# Nanobody replacements against a response regulatory domain-containing protein

The target was a response regulatory domain-containing protein.

Target sequence: MSEPAGTPNADRTVLIVEDNELNMKLFHDLLEVQGYRVLQAVNGAEALDLARAHRPDLILMDIQLPEKSGLDVTREIKADDELRAIPVIAVTAFAMKSDEARIREGGCEDYIAKPISVPVFLDKVKRYLS

Starting nanobody sequence: QVQLVESGGGLVQAGGSLRLSCAASGFTSDGIMTNWFRRAPGKEREFVAAIIEVLGRTFYTDSVQGRFTISRDHAKNTVSLQMNSLRPEDTAVYYCAAYDIWSEEPPLYWGQGTRVTVSA

Folding the sequences together gives this model.
């Protein structure tokens, strides 16, 4: 793992919640190159366990999770007084205006559309960790 | 105009090898992520492998790790998938898909697919 010059990212932890193997590997690799610590959850139960145990600085939440919507998981996070301050960025295949309103109503601070634009992805992560 | 054309599919016995190729034209960026997906009969399409050459990254689904190798051939302007130690469960139509990782809202482009059949 390499650290970016002039920016100490090693003290920042990002939790990725994603059940898709390609997306998980891609997000992990992009964040690791930037020097962030990365936690990985493939479902909502793991996400809640890891969030409670590690208090990550940012959560990337795939909305389309098996069994439970990532929006429902986000609502549980935001209802928890110890976790509600953690910013949540939704990751979604569609970003129509109606989806954006639902995403923000669910408690997400922002969203990232798939397929992933690398500059948009990294800019948004940095914005919520600075 | 972006076009993706797959080739190299066919019939092979278990334990054998095939090399698939994806010929890409019409891209003007160095940030092309090229993916291979496959669709087995009666199943949903699944990710197989990907390469982002500008980042020096390759990705593989767990079931093909160590058996398949994705690479770029600059002389032929193609992305190849070398498939070794093939198993009957690798039988599928294989699709090439690609997009520009530097675009803010990149469209995903698809080829027409090439059929791979692995006999027991």
């Amino acid at each position: 793992m390499s650290e970016p010059a002039g920016t100490p990212n090693a003290d920042r932890t990002v939790l990725i919640v994603e059940d898709n193997e390609l997306n998980m590997k891609l997000f992990h690799d992009l964040l690791e190159v930037q020097g962030y610590r990365v936690l990985q959850a493939v479902n909502g139960a793991e996400a809640l366990d890891l969030a409670r145990a590690h208090r990550p600085d940012l959560i990337l939440m795939d909305i389309q999770l098996p069994e439970k919507s990532g929006l429902d998981v986000t609502r549980e996070i935001k209802a928890d007084d110890e976790l509600r301050a953690i910013p949540v960025i939704a990751v979604t295949a569609f970003a129509m205006k109606s989806d954006e309103a639902r995403i923000r109503e669910g408690g997400c601070e922002d969203y990232i559309a798939k397929p992933i634009s690398v500059p948009v992805f990294l800019d948004k992560v940095k914005r919520y960790l600075s | 105009q972006v076009q993706l054309v797959e080739s190299g599919g066919g019939l092979v016995q278990a334990g054998g090898s095939l090399r698939l190729s994806c010929a890409a034209s019409g891209f003007t960026s160095d940030g092309i992520m090229t993916n291979w997906f496959r669709r087995a009969p009666g199943k949903e399409r699944e990710f197989v492998a990907a390469i982002i050459e500008v980042l020096g990254r390759t990705f593989y689904t767990d079931s093909v790790q160590g058996r398949f190798t994705i690479s770029r051939d600059h002389a032929k302007n193609t992305v190849s998938l070398q498939m070794n130690s093939l198993r009957p469960e690798d039988t599928a139509v294989y699709y090439c898909a690609a997009y520009d990782i530097w675009s803010e809202e990149p469209p995903l482009y698809w080829g027409q697919g090439t059929r791979v059949t692995v006999s027991a």

All structures and effects on binding described here were computed, not measured.

## The CDR3 contact with target Val118 and the CDR2 edge

Round 1 tested I101V in the binder's CDR3 (numbered sequentially along the chain), and the replacement was predicted to be deleterious. Ile101 had rested against target Val118, with a hydrogen bond joining their backbones. The valine variant could not be placed reliably on the target, so its contacts were unknown. Valine keeps the branched shape but is one carbon smaller, which may have loosened the packing. The starting design was retained.

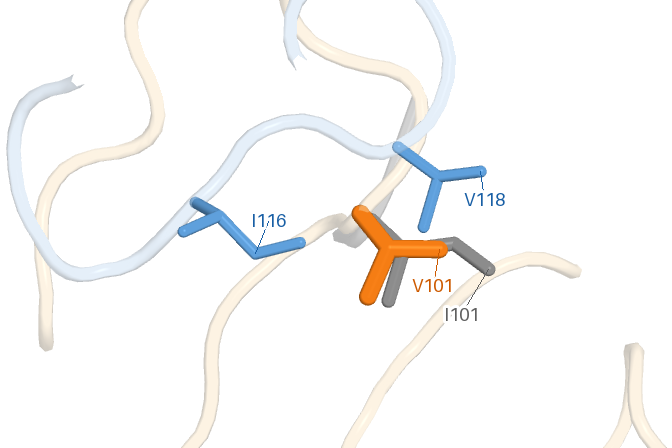
I101V beside target Ile116 and Val118, with the old side chain in gray, the new one in orange and target residues in blue. Throughout, dashed lines are the polar contacts of just the one model drawn; only those that persist from model to model count as bonds in the text.

In round 2, the CDR2 replacement R57L was expected to enhance affinity, and it gave the best design so far. Arg57 had only grazed target Asp29 and Val33, and Leu57 made similarly light contact with Asp29 and Leu30. A compact nonpolar side chain may have suited the neighborhood of Leu30, although such faint contacts did not fully explain the gain.

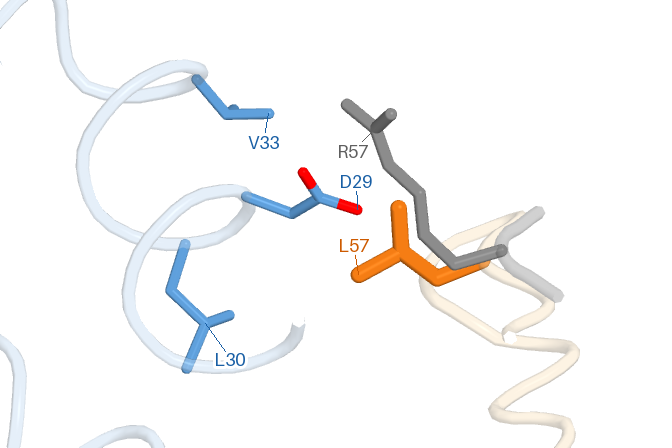
R57L beside target Asp29, Leu30 and Val33.

With Leu57 carried forward, round 3 introduced I101L, which the calculation strongly disfavored. No dependable binding arrangement emerged to show whether the contacts with target Val118 survived. Leucine matches isoleucine in size but branches farther from the backbone, suggesting that shape mattered here as well as hydrophobicity.

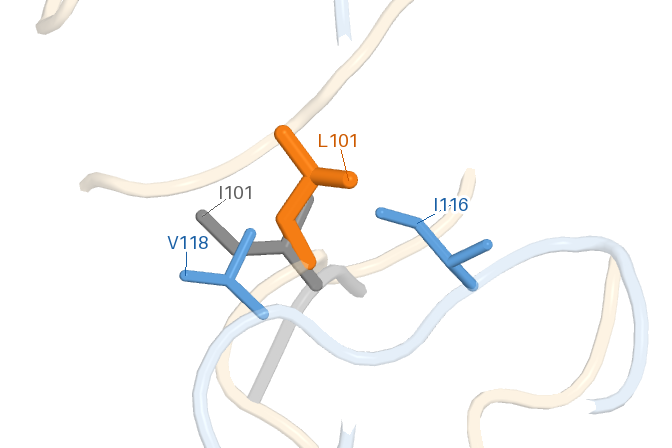
I101L beside target Ile116 and Val118.

## The margins of the interface

P106V, a CDR3 replacement in round 4, was expected to reduce affinity sharply. Pro106 had only brushed target Pro115 and Ser117, yet the valine variant had no trustworthy position on the target. Because proline's ring restricts the backbone, its contribution may have been to shape the binder's loop.

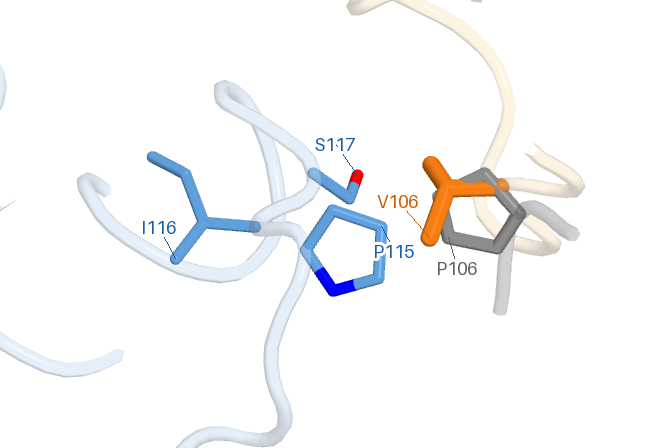
P106V beside target Pro115, Ile116 and Ser117.

Round 5 brought L57D, predicted to be highly deleterious. Leu57 had lightly touched target Asp29 and Leu30, whereas the variant's placement was uncertain. Aspartate would put a negative charge near both an acidic side chain and a nonpolar one, a plausible mismatch even at the edge of an interface. Leu57 stayed.

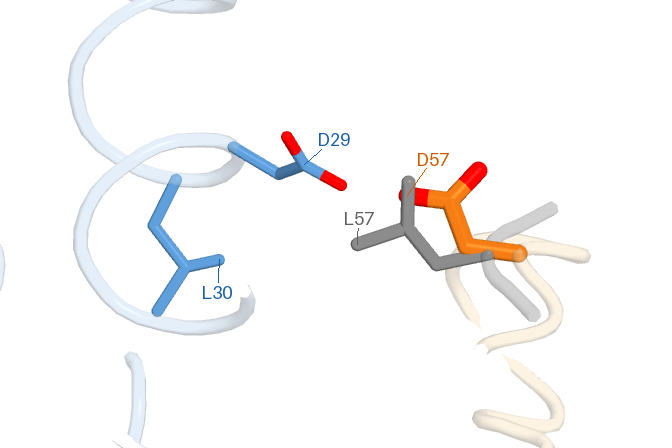
L57D laid onto the earlier design's pose, beside target Asp29 and Leu30.

In round 6, P106Y was heavily disfavored by the calculation. Proline's glancing contacts with target Pro115 and Ser117 gave way to an unreliable model of the complex. Tyrosine offers more surface and a hydroxyl, but these may not have compensated for a less constrained backbone.

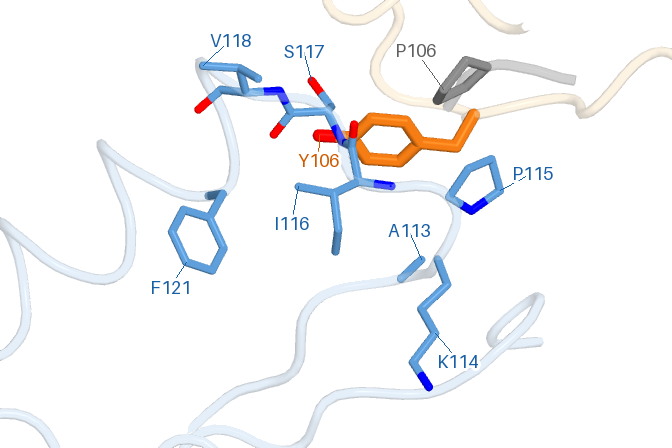
P106Y laid onto the earlier design's pose, with target residues including Pro115, Ile116, Ser117 and Phe121.

The round 7 replacement, E104D in CDR3, was expected to reduce affinity greatly. Glu104 had lain against target Val120, and the aspartate variant yielded no credible binding geometry. Both side chains are negatively charged, so the loss of one methylene group pointed to reach or local loop conformation as the likely cause.

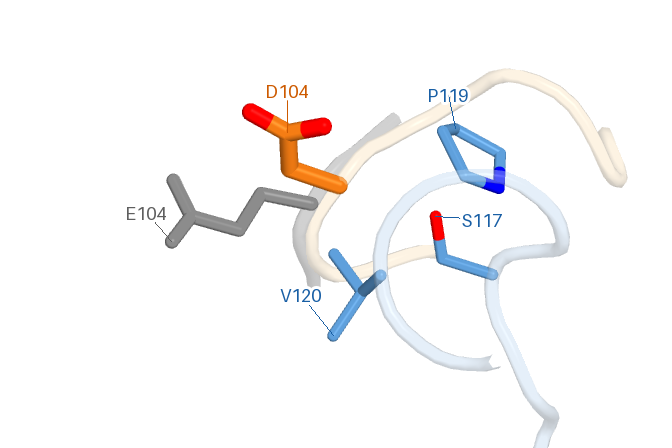
E104D beside target Ser117, Pro119 and Val120.

## CDR3 along target Pro115 to Val118

Round 8 tested I101S, and the calculation strongly disfavored it. The variant's contacts could not be established, but small, polar serine would offer target Val118 little of isoleucine's nonpolar surface. A backbone hydrogen bond does not use the side chain directly, yet it can depend on side-chain packing to hold the partners in line.

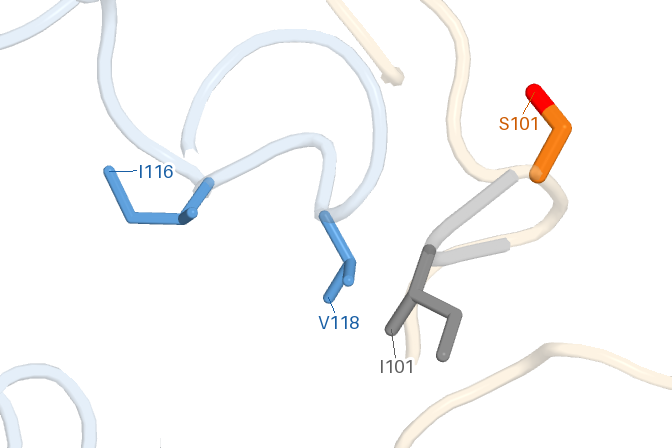
I101S laid onto the earlier design's pose, beside target Ile116 and Val118.

Y99M, in round 9, was predicted to be very deleterious. The binder's Tyr99 had done two jobs, packing against target Pro115 and hydrogen bonding to the backbone of Ile116. The methionine variant had no well-defined fit. Its flexible side chain lacked both the flat ring and the hydroxyl, and either loss could have mattered.

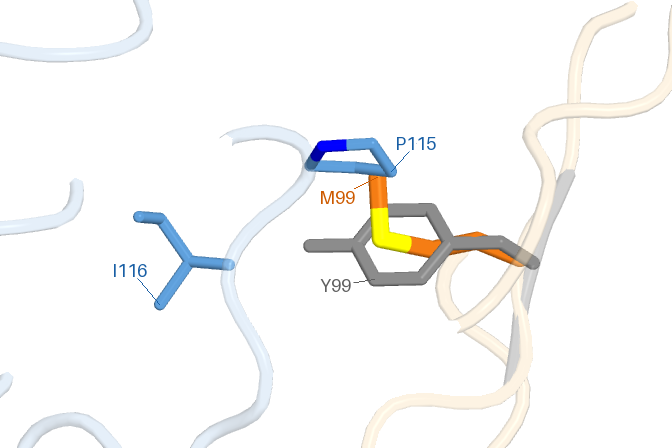
Y99M laid onto the earlier design's pose, beside target Pro115 and Ile116.

For I101W in round 10, a large reduction in affinity was expected. Isoleucine had fitted against target Val118, but the tryptophan variant could not be positioned with confidence, perhaps because its double ring was too bulky. Smaller, differently branched, polar and larger side chains had all fared worse, suggesting a close steric match to isoleucine.

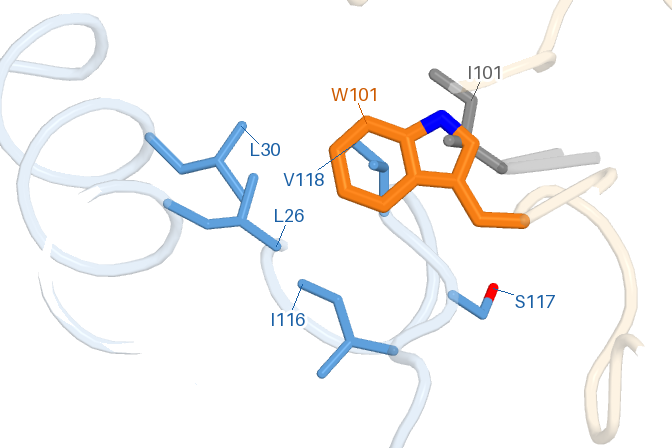
I101W beside target Leu26, Leu30, Ile116, Ser117 and Val118.

Round 11 made the replacement Y99F, which was predicted to be strongly deleterious. Phenylalanine retained the ring that had met target Pro115 but lacked the hydroxyl able to bond to the Ile116 backbone. No reliable complex was obtained. Since only the hydroxyl was removed, the comparison suggested that this hydrogen bond was important.

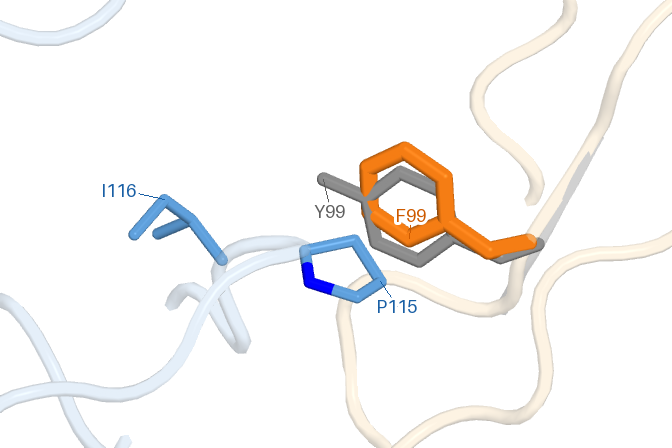
Y99F laid onto the earlier design's pose, beside target Pro115 and Ile116.

In round 12, Y99V was markedly disfavored by the calculation. The binding geometry was again unresolved. Short, nonpolar valine could not supply tyrosine's hydrogen bond to target Ile116 and would probably cover less of Pro115. The best design so far still carried only R57L.

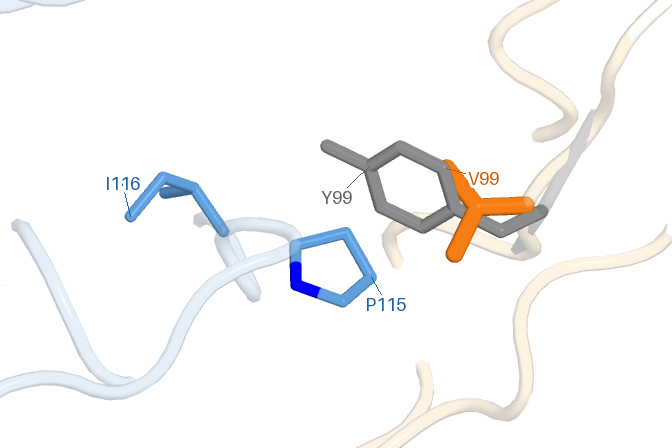
Y99V laid onto the earlier design's pose, beside target Pro115 and Ile116.

## The target helix around Leu22 and the CDR3 flank

Round 13 introduced M33R in CDR1, a replacement expected to reduce affinity substantially. Met33 had nestled against target Leu22 and Leu26, while the arginine variant lacked a convincing bound arrangement. Burying a charge against two leucines would strip away water without supplying a polar partner, which could account for the result.

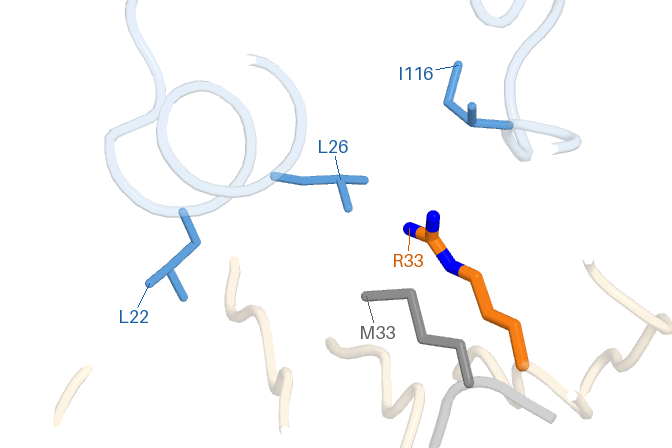
M33R beside target Leu22, Leu26 and Ile116.

P106L followed in round 14 and was predicted to be severely deleterious. What replaced proline's light contacts with target Pro115 and Ser117 could not be determined. As with valine, a nonpolar side chain was not enough, consistent with a role for proline in loop shape.

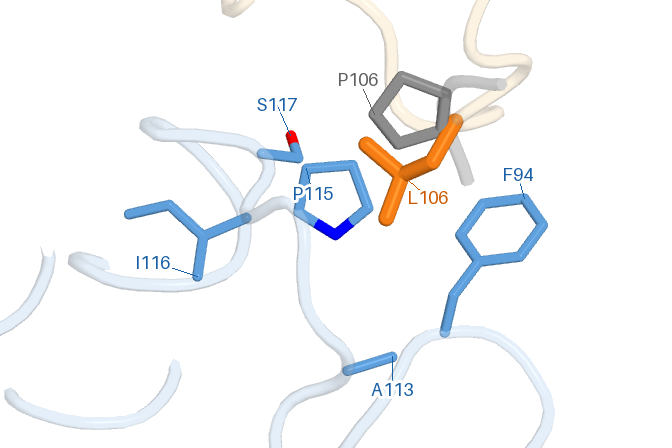
P106L with target residues including Phe94, Pro115 and Ser117.

In round 15, F59Y in CDR2 was predicted to be highly beneficial, and it joined Leu57 in the best design so far. Phe59 had lain across target Leu22, Lys25, Leu26 and Asp29. Tyr59 kept all of that packing and added a hydrogen bond to Asp29, while the neighboring binder residue Tyr60 gained a backbone hydrogen bond to target Lys25. The added hydroxyl probably helped because the ring already sat beside a carboxylate able to accept its hydrogen.

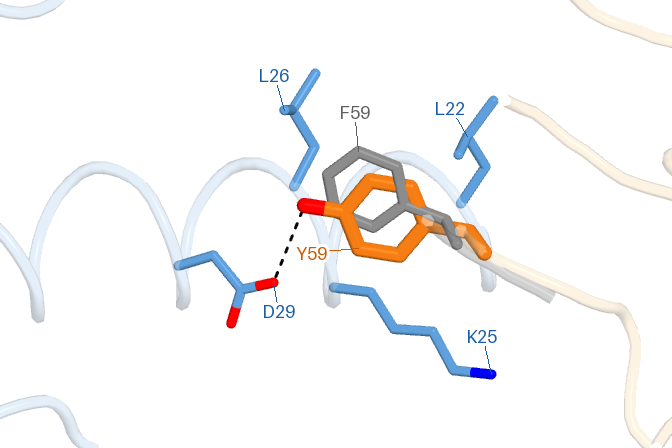
F59Y beside target Leu22, Lys25, Leu26 and Asp29.

Round 16 tested P106F on that design, and the calculation strongly disfavored it. Pro106 had skimmed target Pro115 and Ser117, and the phenylalanine variant could not be modelled securely in the complex. Aromatic and aliphatic replacements had fared alike, making the loss of proline's constraint a plausible shared cause. Pro106 was kept.

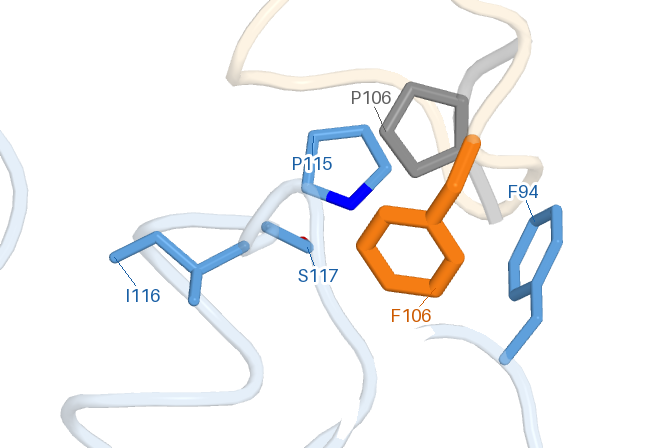
P106F laid onto the earlier design's pose, beside target Phe94, Pro115, Ile116 and Ser117.

## The whole interface

The best design overall combined R57L and F59Y and was predicted to bind far better than the starting nanobody.

Final sequence: QVQLVESGGGLVQAGGSLRLSCAASGFTSDGIMTNWFRRAPGKEREFVAAIIEVLGLTYYTDSVQGRFTISRDHAKNTVSLQMNSLRPEDTAVYYCAAYDIWSEEPPLYWGQGTRVTVSA

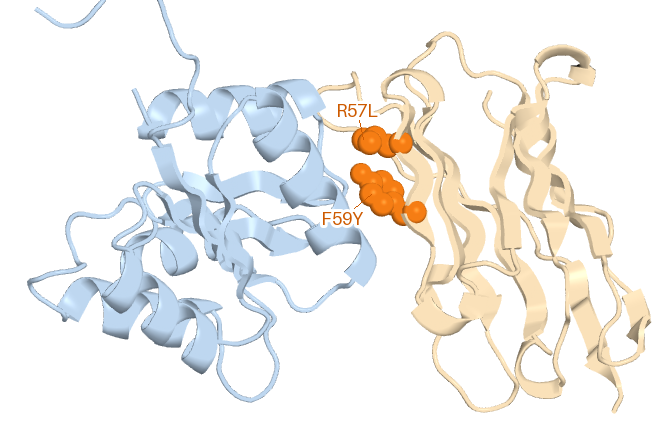
The whole final complex, with the target in pale blue, the binder in pale orange and the side chains changed by R57L and F59Y as orange spheres.

The predictions favored a binder that engaged two target patches. On the helix from Glu21 to Leu30, the binder's Met33 and Phe47 supplied nonpolar packing, while Tyr59 combined packing with a hydrogen bond to target Asp29. Binder framework residues added hydrogen bonds, from Tyr60 to target Lys25 and from Thr61 and Asp62 to target Glu21. At binder position 57, leucine was preferred to arginine and strongly preferred to aspartate.

Along target Pro115 to Pro119, the predictions favored tyrosine, with its hydroxyl, at binder position 99 and the particular shape of isoleucine at 101. The binder's Trp102 and Ser103 also contacted this stretch, although they, like the framework residues, were never varied. Pro106 and Glu104 were best left in place, even though neither was among the main contacts in the final model.

The calculations argued against introducing arginine at position 33, shortening Glu104, or exchanging Tyr99, Ile101 or Pro106 for any of the alternatives tried. The largest predicted gain came from preserving existing packing while adding a hydrogen-bond donor where the target offered a partner.